Researcher: A phenylalanine in a loop, beside a stretch of helices, marks this site on the DUF4806 domain-containing protein from the melanogaster group of flies.

The target sequence is: MEKRSERIRQRLRAAQLEENTKQAASNMALVNKVLLGGKAKNVPEDEAFPVSSDKDLVALELKISESEESKKRYIKAVTKLLKRNNLSKTIKSVMAEQLLCAYNISGRNGRKALKSFPQFFSVLIDCIGSLVGQQAAERALSHALGCVKNNANKKKKKTM

The starting nanobody is: QVQLQESGGGLVQAGGSLRLSCTYSGQTSSIFAMGWFRQAPGKERETVATIFLGVGVTQYADAVKGRFTISRDNAKDTVYLEMNSLKPEDTAVYYCASALYGNLLSSYANWGQGTQVTVSS

Structure prediction before any mutation:
């Protein structure tokens, strides 16, 4: 009797775990359908860049979030685009210049925050960290963003 | 944990307007996006509108574009759905849901209890 009761309890726990797993997958599929406009877009990682809009950035965040394997593929793709000696130029291969100018890391001074996209931000920091060391990665990113904005301001003065 | 409370549903005549509210509380810093969903009797739950809280990007189902507006009031921790030009086919239970940040697709959508919207012809 006690062993039969324990088997029943184990089956109920297994059924609850399976239901929770199905509910979580269903919820994520619904969120992805909503966020991607109900159409699956399987863009290869090396063709996803540069991202050029806030909407594209949201879509990228969701793709990176799909799995650790997806995140690793994006790290590889972004690492191919970045170079230690020219980060301010090569970051424009990851995000379009006008998008880079709209963002900083923390969202200060009327700009949007890269940290609002924690998976994409983690990919950037991992890639830059492999080039300059993890402790310096956030500072190097901030510096590269500043350089992009300074160069964009010089271009605007020339075309005015 | 994130808790969601919908309000503002009711009975309205076709062509009328209604404003739904969803107040969220708890660990709200973990919320990536908020959305409104609806389910009519005998149908699958469908997306109505979403908003990404960090950057304010919105998306709408084709059936509601131009008629419905999703918005957020940060001071009140509330997301709204303003529904105009309502049609009988908009009749459904409307749910608010949140999508949370996470490292993997194990992030959950938390759901409210739903609020009934009935549009009479």
């Amino acid at each position: 009797m006690e062993k039969r009761s324990e088997r029943i309890r184990q089956r109920l726990r297994a059924a609850q775990l399976e239901e929770n797993t199905k509910q979580a997958a269903s919820n994520m599929a619904l969120v992805n359908k909503v966020l991607l406009g109900g159409k699956a877009k399987n863009v290869p990682e090396d063709e996803a860049f540069p991202v050029s809009s806030d909407k594209d950035l949201v879509a990228l965040e969701l793709k990176i979030s799909e799995s650790e394997e997806s995140k690793k593929r994006y790290i590889k793709a972004v690492t191919k685009l970045l170079k230690r000696n020219n980060l301010s130029k090569t970051i424009k291969s990851v995000m379009a210049e006008q998008l880079l100018c709209a963002y900083n890391i923390s969202g200060r001074n009327g700009r949007k925050a890269l940290k609002s996209f924690p998976q994409f931000f983690s990919v950037l920091i991992d890639c830059i960290g492999s080039l300059v060391g993890q402790q310096a990665a956030e500072r190097a990113l901030s510096h590269a963003l500043g350089c992009v904005k300074n160069n964009a301001n010089k271009k605007k003065k020339k075309t005015m | 944990q994130v808790q969601l409370q919908e309000s503002g549903g009711g009975l309205v005549q076709a062509g009328g307007s209604l404003r739904l509210s969803c107040t969220y509380s708890g660990q709200t810093s973990s919320i990536f996006a908020m959305g409104w969903f609806r389910q009519a009797p005998g149908k699958e739950r469908e997306t109505v509108a979403t908003i990404f809280l960090g950057v304010g990007v919105t998306q709408y189902a084709d059936a509601v574009k131009g008629r419905f507006t999703i918005s957020r009031d940060n001071a009140k921790d509330t997301v709204y759905l303003e529904m105009n030009s309502l049609k009988p086919e908009d009749t459904a239970v409307y749910y608010c849901a949140s999508a949370l940040y996470g490292n993997l697709l194990s992030s959950y959508a938390n759901w409210g209890q739903g609020t009934q919207v009935t549009v009479s012809s």

How do they meet?

Modeller: That residue, target Phe117, touches Val55 in the binder's CDR2, numbering each chain sequentially. Binder Phe52 lies against target Leu35 and Val58, while CDR3 reaches target Ser65, Ser67 and Gln119. Every structure and binding effect here comes from computation, with nothing measured.

Researcher: What does p.Tyr101Lys + p.Ser106Asn do in CDR3?

Modeller: Predicted binding is about unchanged. Lys101 still rests on target Pro118 but loses tyrosine's hydrogen bond to the Ser116 backbone. Binder position 106 makes no steady contact either way. The starting design remains the template, the one we build on.

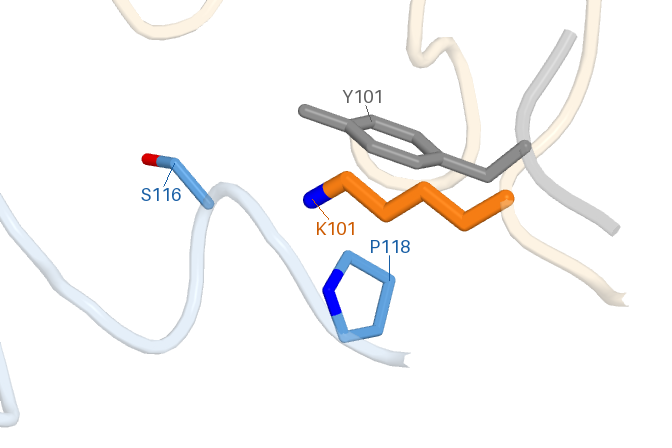
Position 101, with p.Tyr101Lys, near target Ser116 and Pro118; close-ups show old side chains gray, new ones orange and target residues blue. Only one of the repeated predictions is pictured each time, with dashes for its possible hydrogen bonds; only those that persist from model to model count as bonds in the text.

Researcher: And p.Phe52Tyr + p.Leu104Phe?

Modeller: This leaves predicted binding much the same, so neither is kept. The pose shifts, and Tyr52 trades target Leu35 for Phe117 and a hydrogen bond to the Ser116 backbone. Phe104 extends from target Ser67 to Glu68, but binder Gln59 loses its bond to the Leu35 backbone. Gains and losses may cancel.

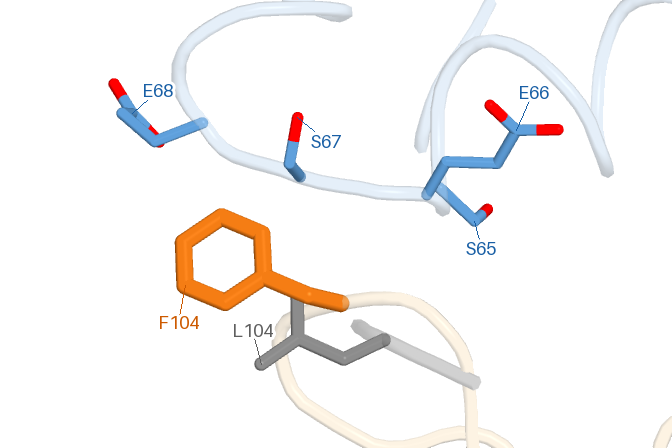
The p.Leu104Phe mutation beside target Ser65 through Glu68.

Researcher: What about p.Phe52Ser alone?

Modeller: It is predicted to impair binding, and no reliable pose emerges. Phenylalanine covers the hydrophobic target residues Leu35 and Val58, which a small polar serine probably cannot do. Phe52 stays.

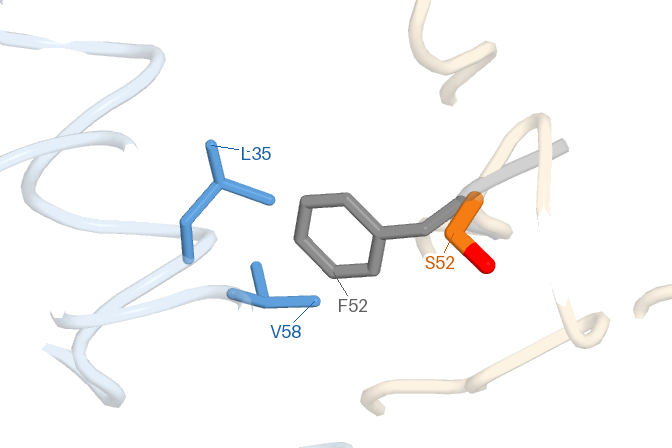
The p.Phe52Ser mutation, overlaid on the earlier pose, with target Leu35 and Val58.

Researcher: How does p.Met34Ile + p.Leu104Phe + p.Ser106Asn + p.Tyr108Phe fare?

Modeller: The combination is predicted to improve binding and becomes the template. Phe104 again spans target Ser67 and Glu68, Phe108 gains a nonpolar partner in target Val31, and Asn106 grazes Met28. Binder Ile34 has no steady target contact. Added aromatic packing may outweigh losses such as the Gln59 bond, but no single mutation can take the credit.

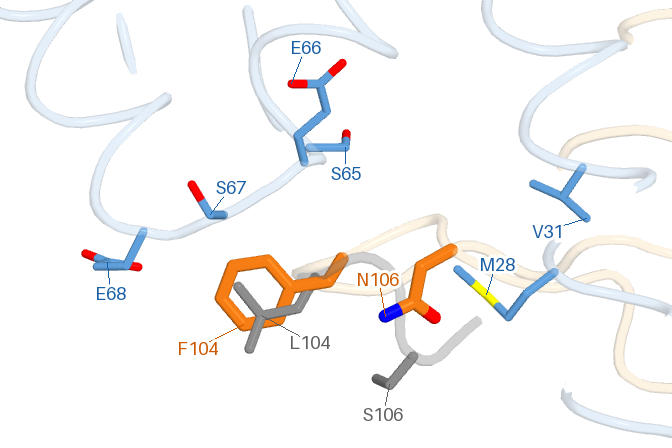
The p.Leu104Phe and p.Ser106Asn mutations with target Met28, Val31 and Ser65 through Glu68.

Researcher: What happens with p.Phe52Trp + p.Tyr101Met + p.Leu105Ile + p.Phe108Leu?

Modeller: This design is predicted to impair binding and is dropped. Trp52 spreads beyond target Val58 and Leu62 to Leu35, Glu61 and Phe117, and Ile105 bonds backbone to backbone with Ser65. However, Met101 lacks the bond to target Ser116, and Leu108 leaves Val31. Wider contact at one position does not guarantee a better design.

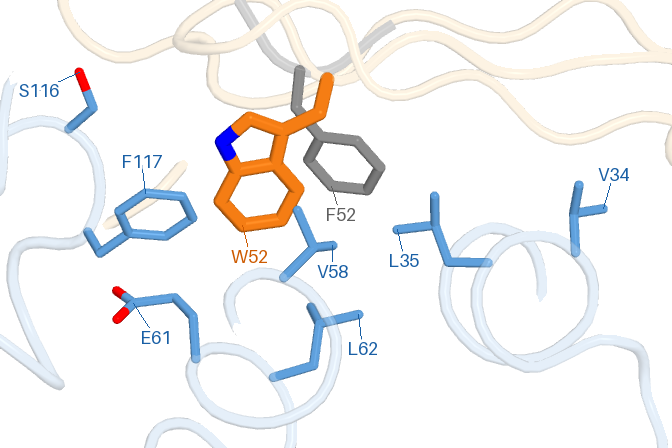
The p.Phe52Trp mutation among target residues including Leu35, Val58, Leu62 and Phe117.

Researcher: And p.Phe52Tyr + p.Gly54Ala + p.Ser107Thr?

Modeller: Together they are predicted to improve binding, giving a new template. Tyr52 keeps the ring against target Val58 and Leu62, binder Ala54 only brushes Ser116, and Thr107 brushes Val31. In a shifted pose, binder Leu105 meets target Glu61 while Phe108 leaves Val31. These contacts do not clearly explain the gain.

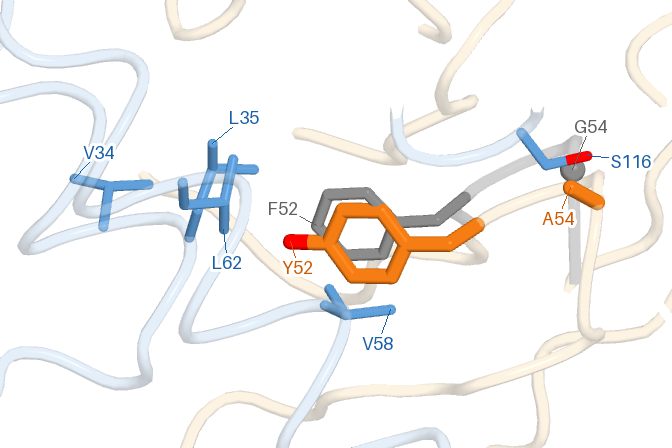
The p.Phe52Tyr and p.Gly54Ala mutations near target Val58, Leu62 and Ser116.

Researcher: What of p.Phe32Leu + p.Asn103Glu + p.Asn106Met?

Modeller: They are predicted to impair binding, so the template stands. In CDR1, Leu32 loses the ring's contact with target Glu61, as does binder Leu105 when the pose moves. Met106 settles on target Leu62 and Glu103 bonds to Gln119 through its backbone, apparently without compensating. Adding negative charge near this glutamate-rich surface might also cost something.

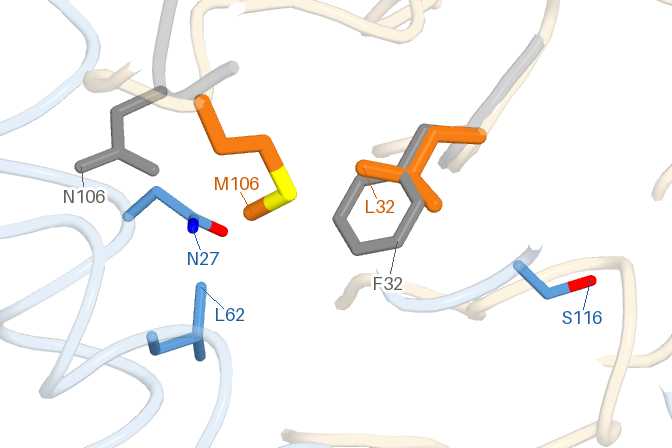
The p.Asn106Met and p.Phe32Leu mutations with target Asn27, Leu62 and Ser116, the old binder overlaid on the new pose.

Researcher: How about p.Ala99Leu + p.Leu105Gly?

Modeller: This pair is predicted to improve binding and is carried forward. Gly105 gives up side-chain contact with target Glu61 for backbone hydrogen bonds with Ser65 and Glu66, while Leu99 just reaches Leu62. The pose shifts, bringing binder Phe32 onto target Leu62 and Phe117. Glycine's small size and flexibility may let CDR3 sit closer, though its effect is not isolated.

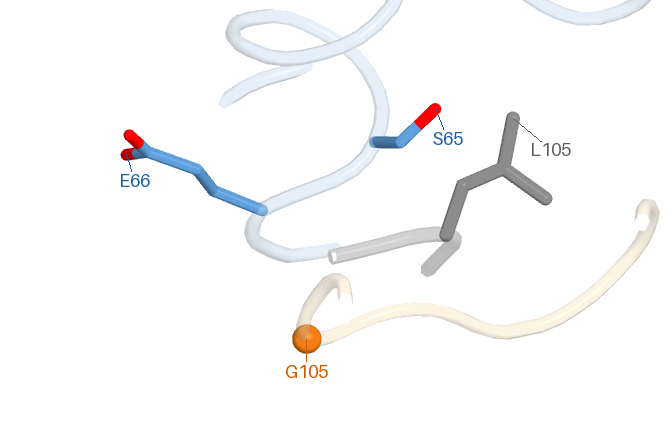
The p.Leu105Gly mutation beside target Ser65 and Glu66, the old binder overlaid on the new pose.

Researcher: What does p.Phe108Ala do?

Modeller: It is predicted to impair binding and is not kept. Phe108 has no steady target contact in this template, yet replacing it moves the pose. Binder Phe104 loses target Ser65 and Gln119, and Asn106 loses its bond to the Leu62 backbone. Despite new contacts elsewhere, this suggests the ring supports the shape of CDR3.

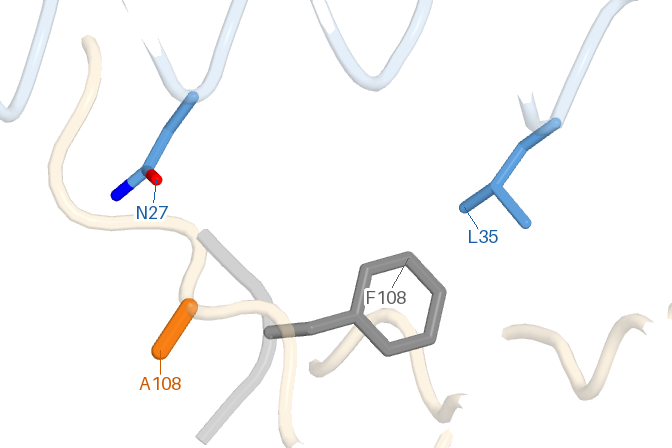
The p.Phe108Ala mutation with target Asn27 and Leu35.

Researcher: And p.Phe32Trp + p.Tyr52Phe + p.Phe104Pro?

Modeller: Predicted binding holds roughly level, and the template stays. Trp32 keeps target Glu61, Leu62 and Phe117 and adds a bond to the Ser116 backbone, while Phe52 retains Val58 and Leu62. Pro104 surrenders nearly all the old ring's contacts, and binder Tyr101 and Gly105 lose bonds to Ser116 and Glu66. Tryptophan may be offsetting those losses.

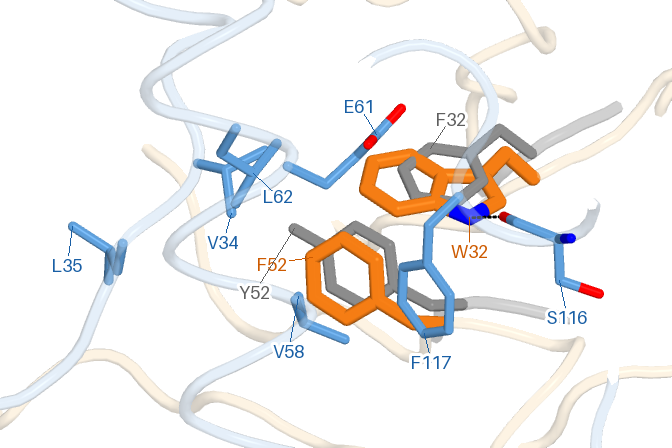
The p.Phe32Trp and p.Tyr52Phe mutations near target Val58, Glu61, Leu62, Ser116 and Phe117.

Researcher: What about p.Tyr101Lys by itself?

Modeller: Here it is predicted to improve binding, and it joins the template. Lysine keeps target Pro118 and gives up the Ser116 bond, while a shift lets binder Gly102 bond through its backbone to target Gln119. That adjustment may be the benefit, as no salt bridge appears. The same mutation brought no net gain alongside p.Ser106Asn in the starting design, so context seems to matter.

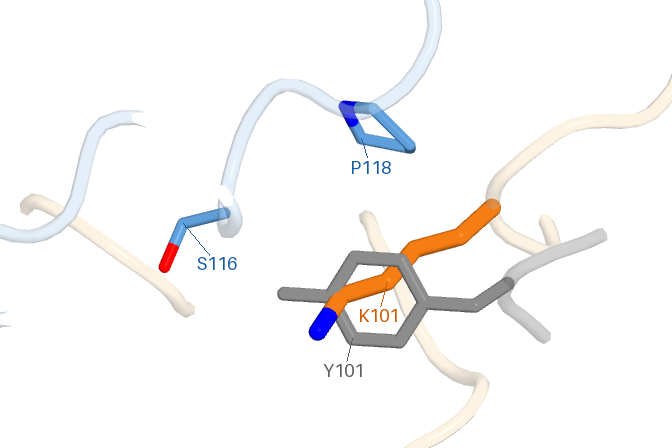
The p.Tyr101Lys mutation beside target Ser116 and Pro118.

Researcher: How does p.Val55Phe + p.Phe104Tyr + p.Phe108Asp do?

Modeller: It is predicted to impair binding severely and is discarded. With no dependable pose, I can only reason from the template. Binder Val55 fits against target Asp54 and Phe117, where a ring may crowd. Tyr104 adds a hydroxyl to a well-surrounded ring, and Asp108 puts charge in place of a possible loop support.

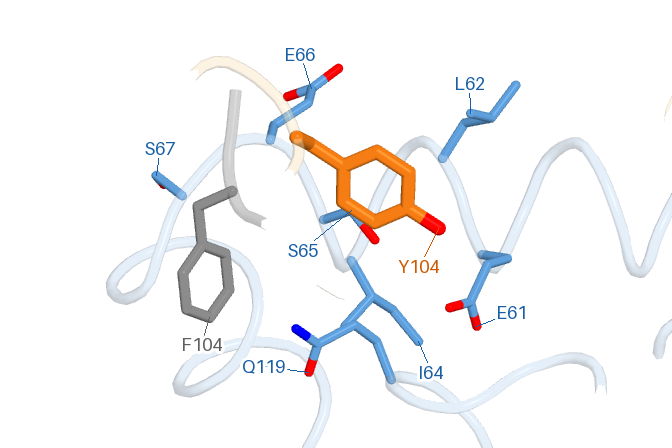
The p.Phe104Tyr mutation, overlaid on the earlier pose, near target Ser65, Ser67 and Gln119.

Researcher: And p.Phe32Tyr + p.Val55Ile + p.Leu99Ser?

Modeller: These are predicted to impair binding sharply, with no trustworthy pose, so none is kept. Tyr32 would bring a hydroxyl toward target Leu62 and Phe117, Ile55 adds bulk by Phe117, and Ser99 removes a hydrophobic side chain near Leu62. Any could be responsible.

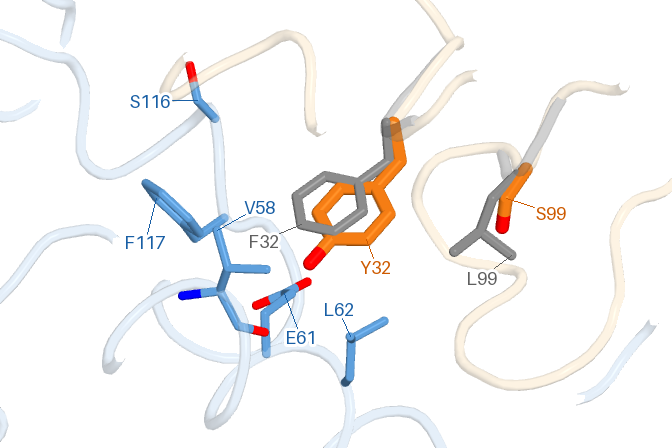
The p.Phe32Tyr and p.Leu99Ser mutations, overlaid on the earlier pose, near target Glu61, Leu62 and Phe117.

Researcher: What follows from p.Tyr52Arg + p.Gln59Met + p.Phe104Ile + p.Asn106Asp?

Modeller: The set is predicted to impair binding greatly, and the template stands. No pose is convincing. Arg52 would put charge against target Val58 and Leu62, Ile104 removes a broadly contacting ring, and Asp106 lacks the amide that probably donates the bond to the Leu62 backbone. Met59 replaces a residue that only skims target Leu35.

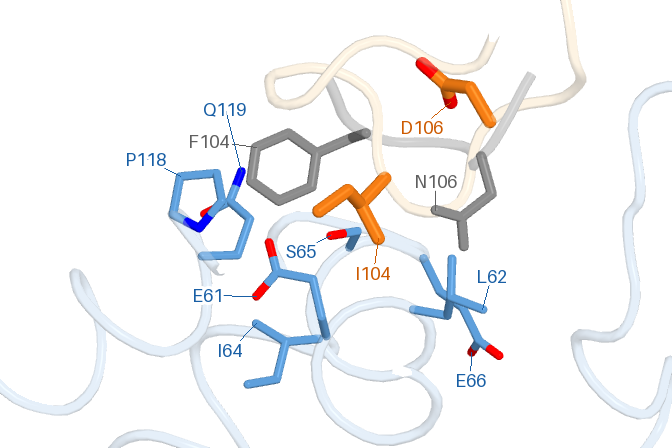
The p.Phe104Ile and p.Asn106Asp mutations, overlaid on the earlier pose, near target Leu62, Ser65 and Gln119.

Researcher: And p.Tyr52Ala + p.Gly102Pro + p.Gly105Leu?

Modeller: This design is predicted to impair binding and is set aside. Ala52 hardly reaches target Val58. Pro102, which has no backbone NH, exchanges the Gln119 bond for contact with Glu61. Leu105 moves to target Ala24, losing the bonds with Ser65 and Glu66. New contacts around target Val34 and Leu35 apparently cannot compensate.

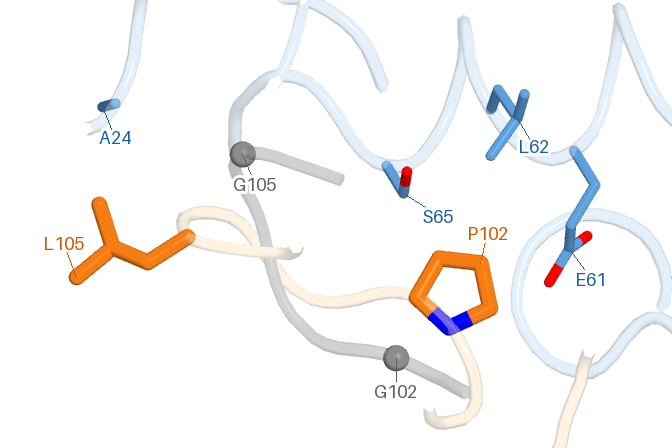
The p.Gly105Leu and p.Gly102Pro mutations with target Ala24, Glu61, Leu62 and Ser65, the old binder overlaid on the new pose.

Researcher: Which design is best overall?

Modeller: The template completed by p.Tyr101Lys, which has a confidently modelled interface and is predicted to bind far better than the start.

Its sequence is: QVQLQESGGGLVQAGGSLRLSCTYSGQTSSIFAIGWFRQAPGKERETVATIYLAVGVTQYADAVKGRFTISRDNAKDTVYLEMNSLKPEDTAVYYCASLLKGNFGNTFANWGQGTQVTVSS

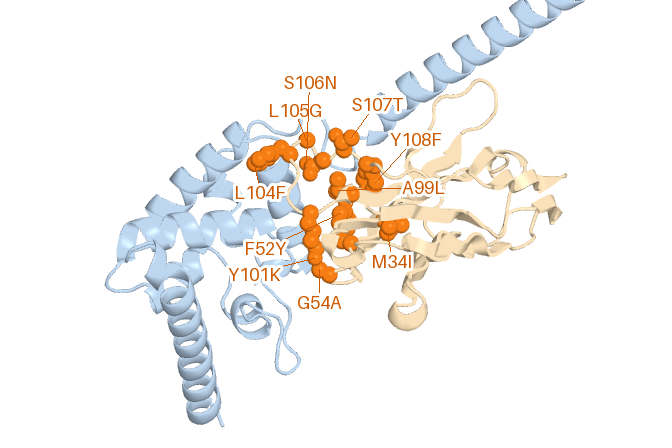
The final complex, target pale blue and binder pale orange, with side chains that differ from the start as orange spheres.

Researcher: What does this target want from a binder?

Modeller: The predictions favor aromatic rings at binder positions 32 and 52, covering target Val58, Glu61, Leu62 and Phe117, with compact valines at 55 and 57 beside target Asp54. In CDR3 they favor Lys101 on target Pro118, glycines at 102 and 105 for backbone bonds to Gln119, Ser65 and Glu66, and Asn106 bonding to the Leu62 backbone. Phe104 spans target Ser65, Ser67, Glu68, Lys71 and Gln119, although a design with proline there holds level.

The clearest things to avoid are serine at 52 and alanine at 108, each predicted to weaken binding alone. Charge at those positions, extra bulk at 55 and replacing both glycines also look unfavorable, but that evidence comes only from combined mutations.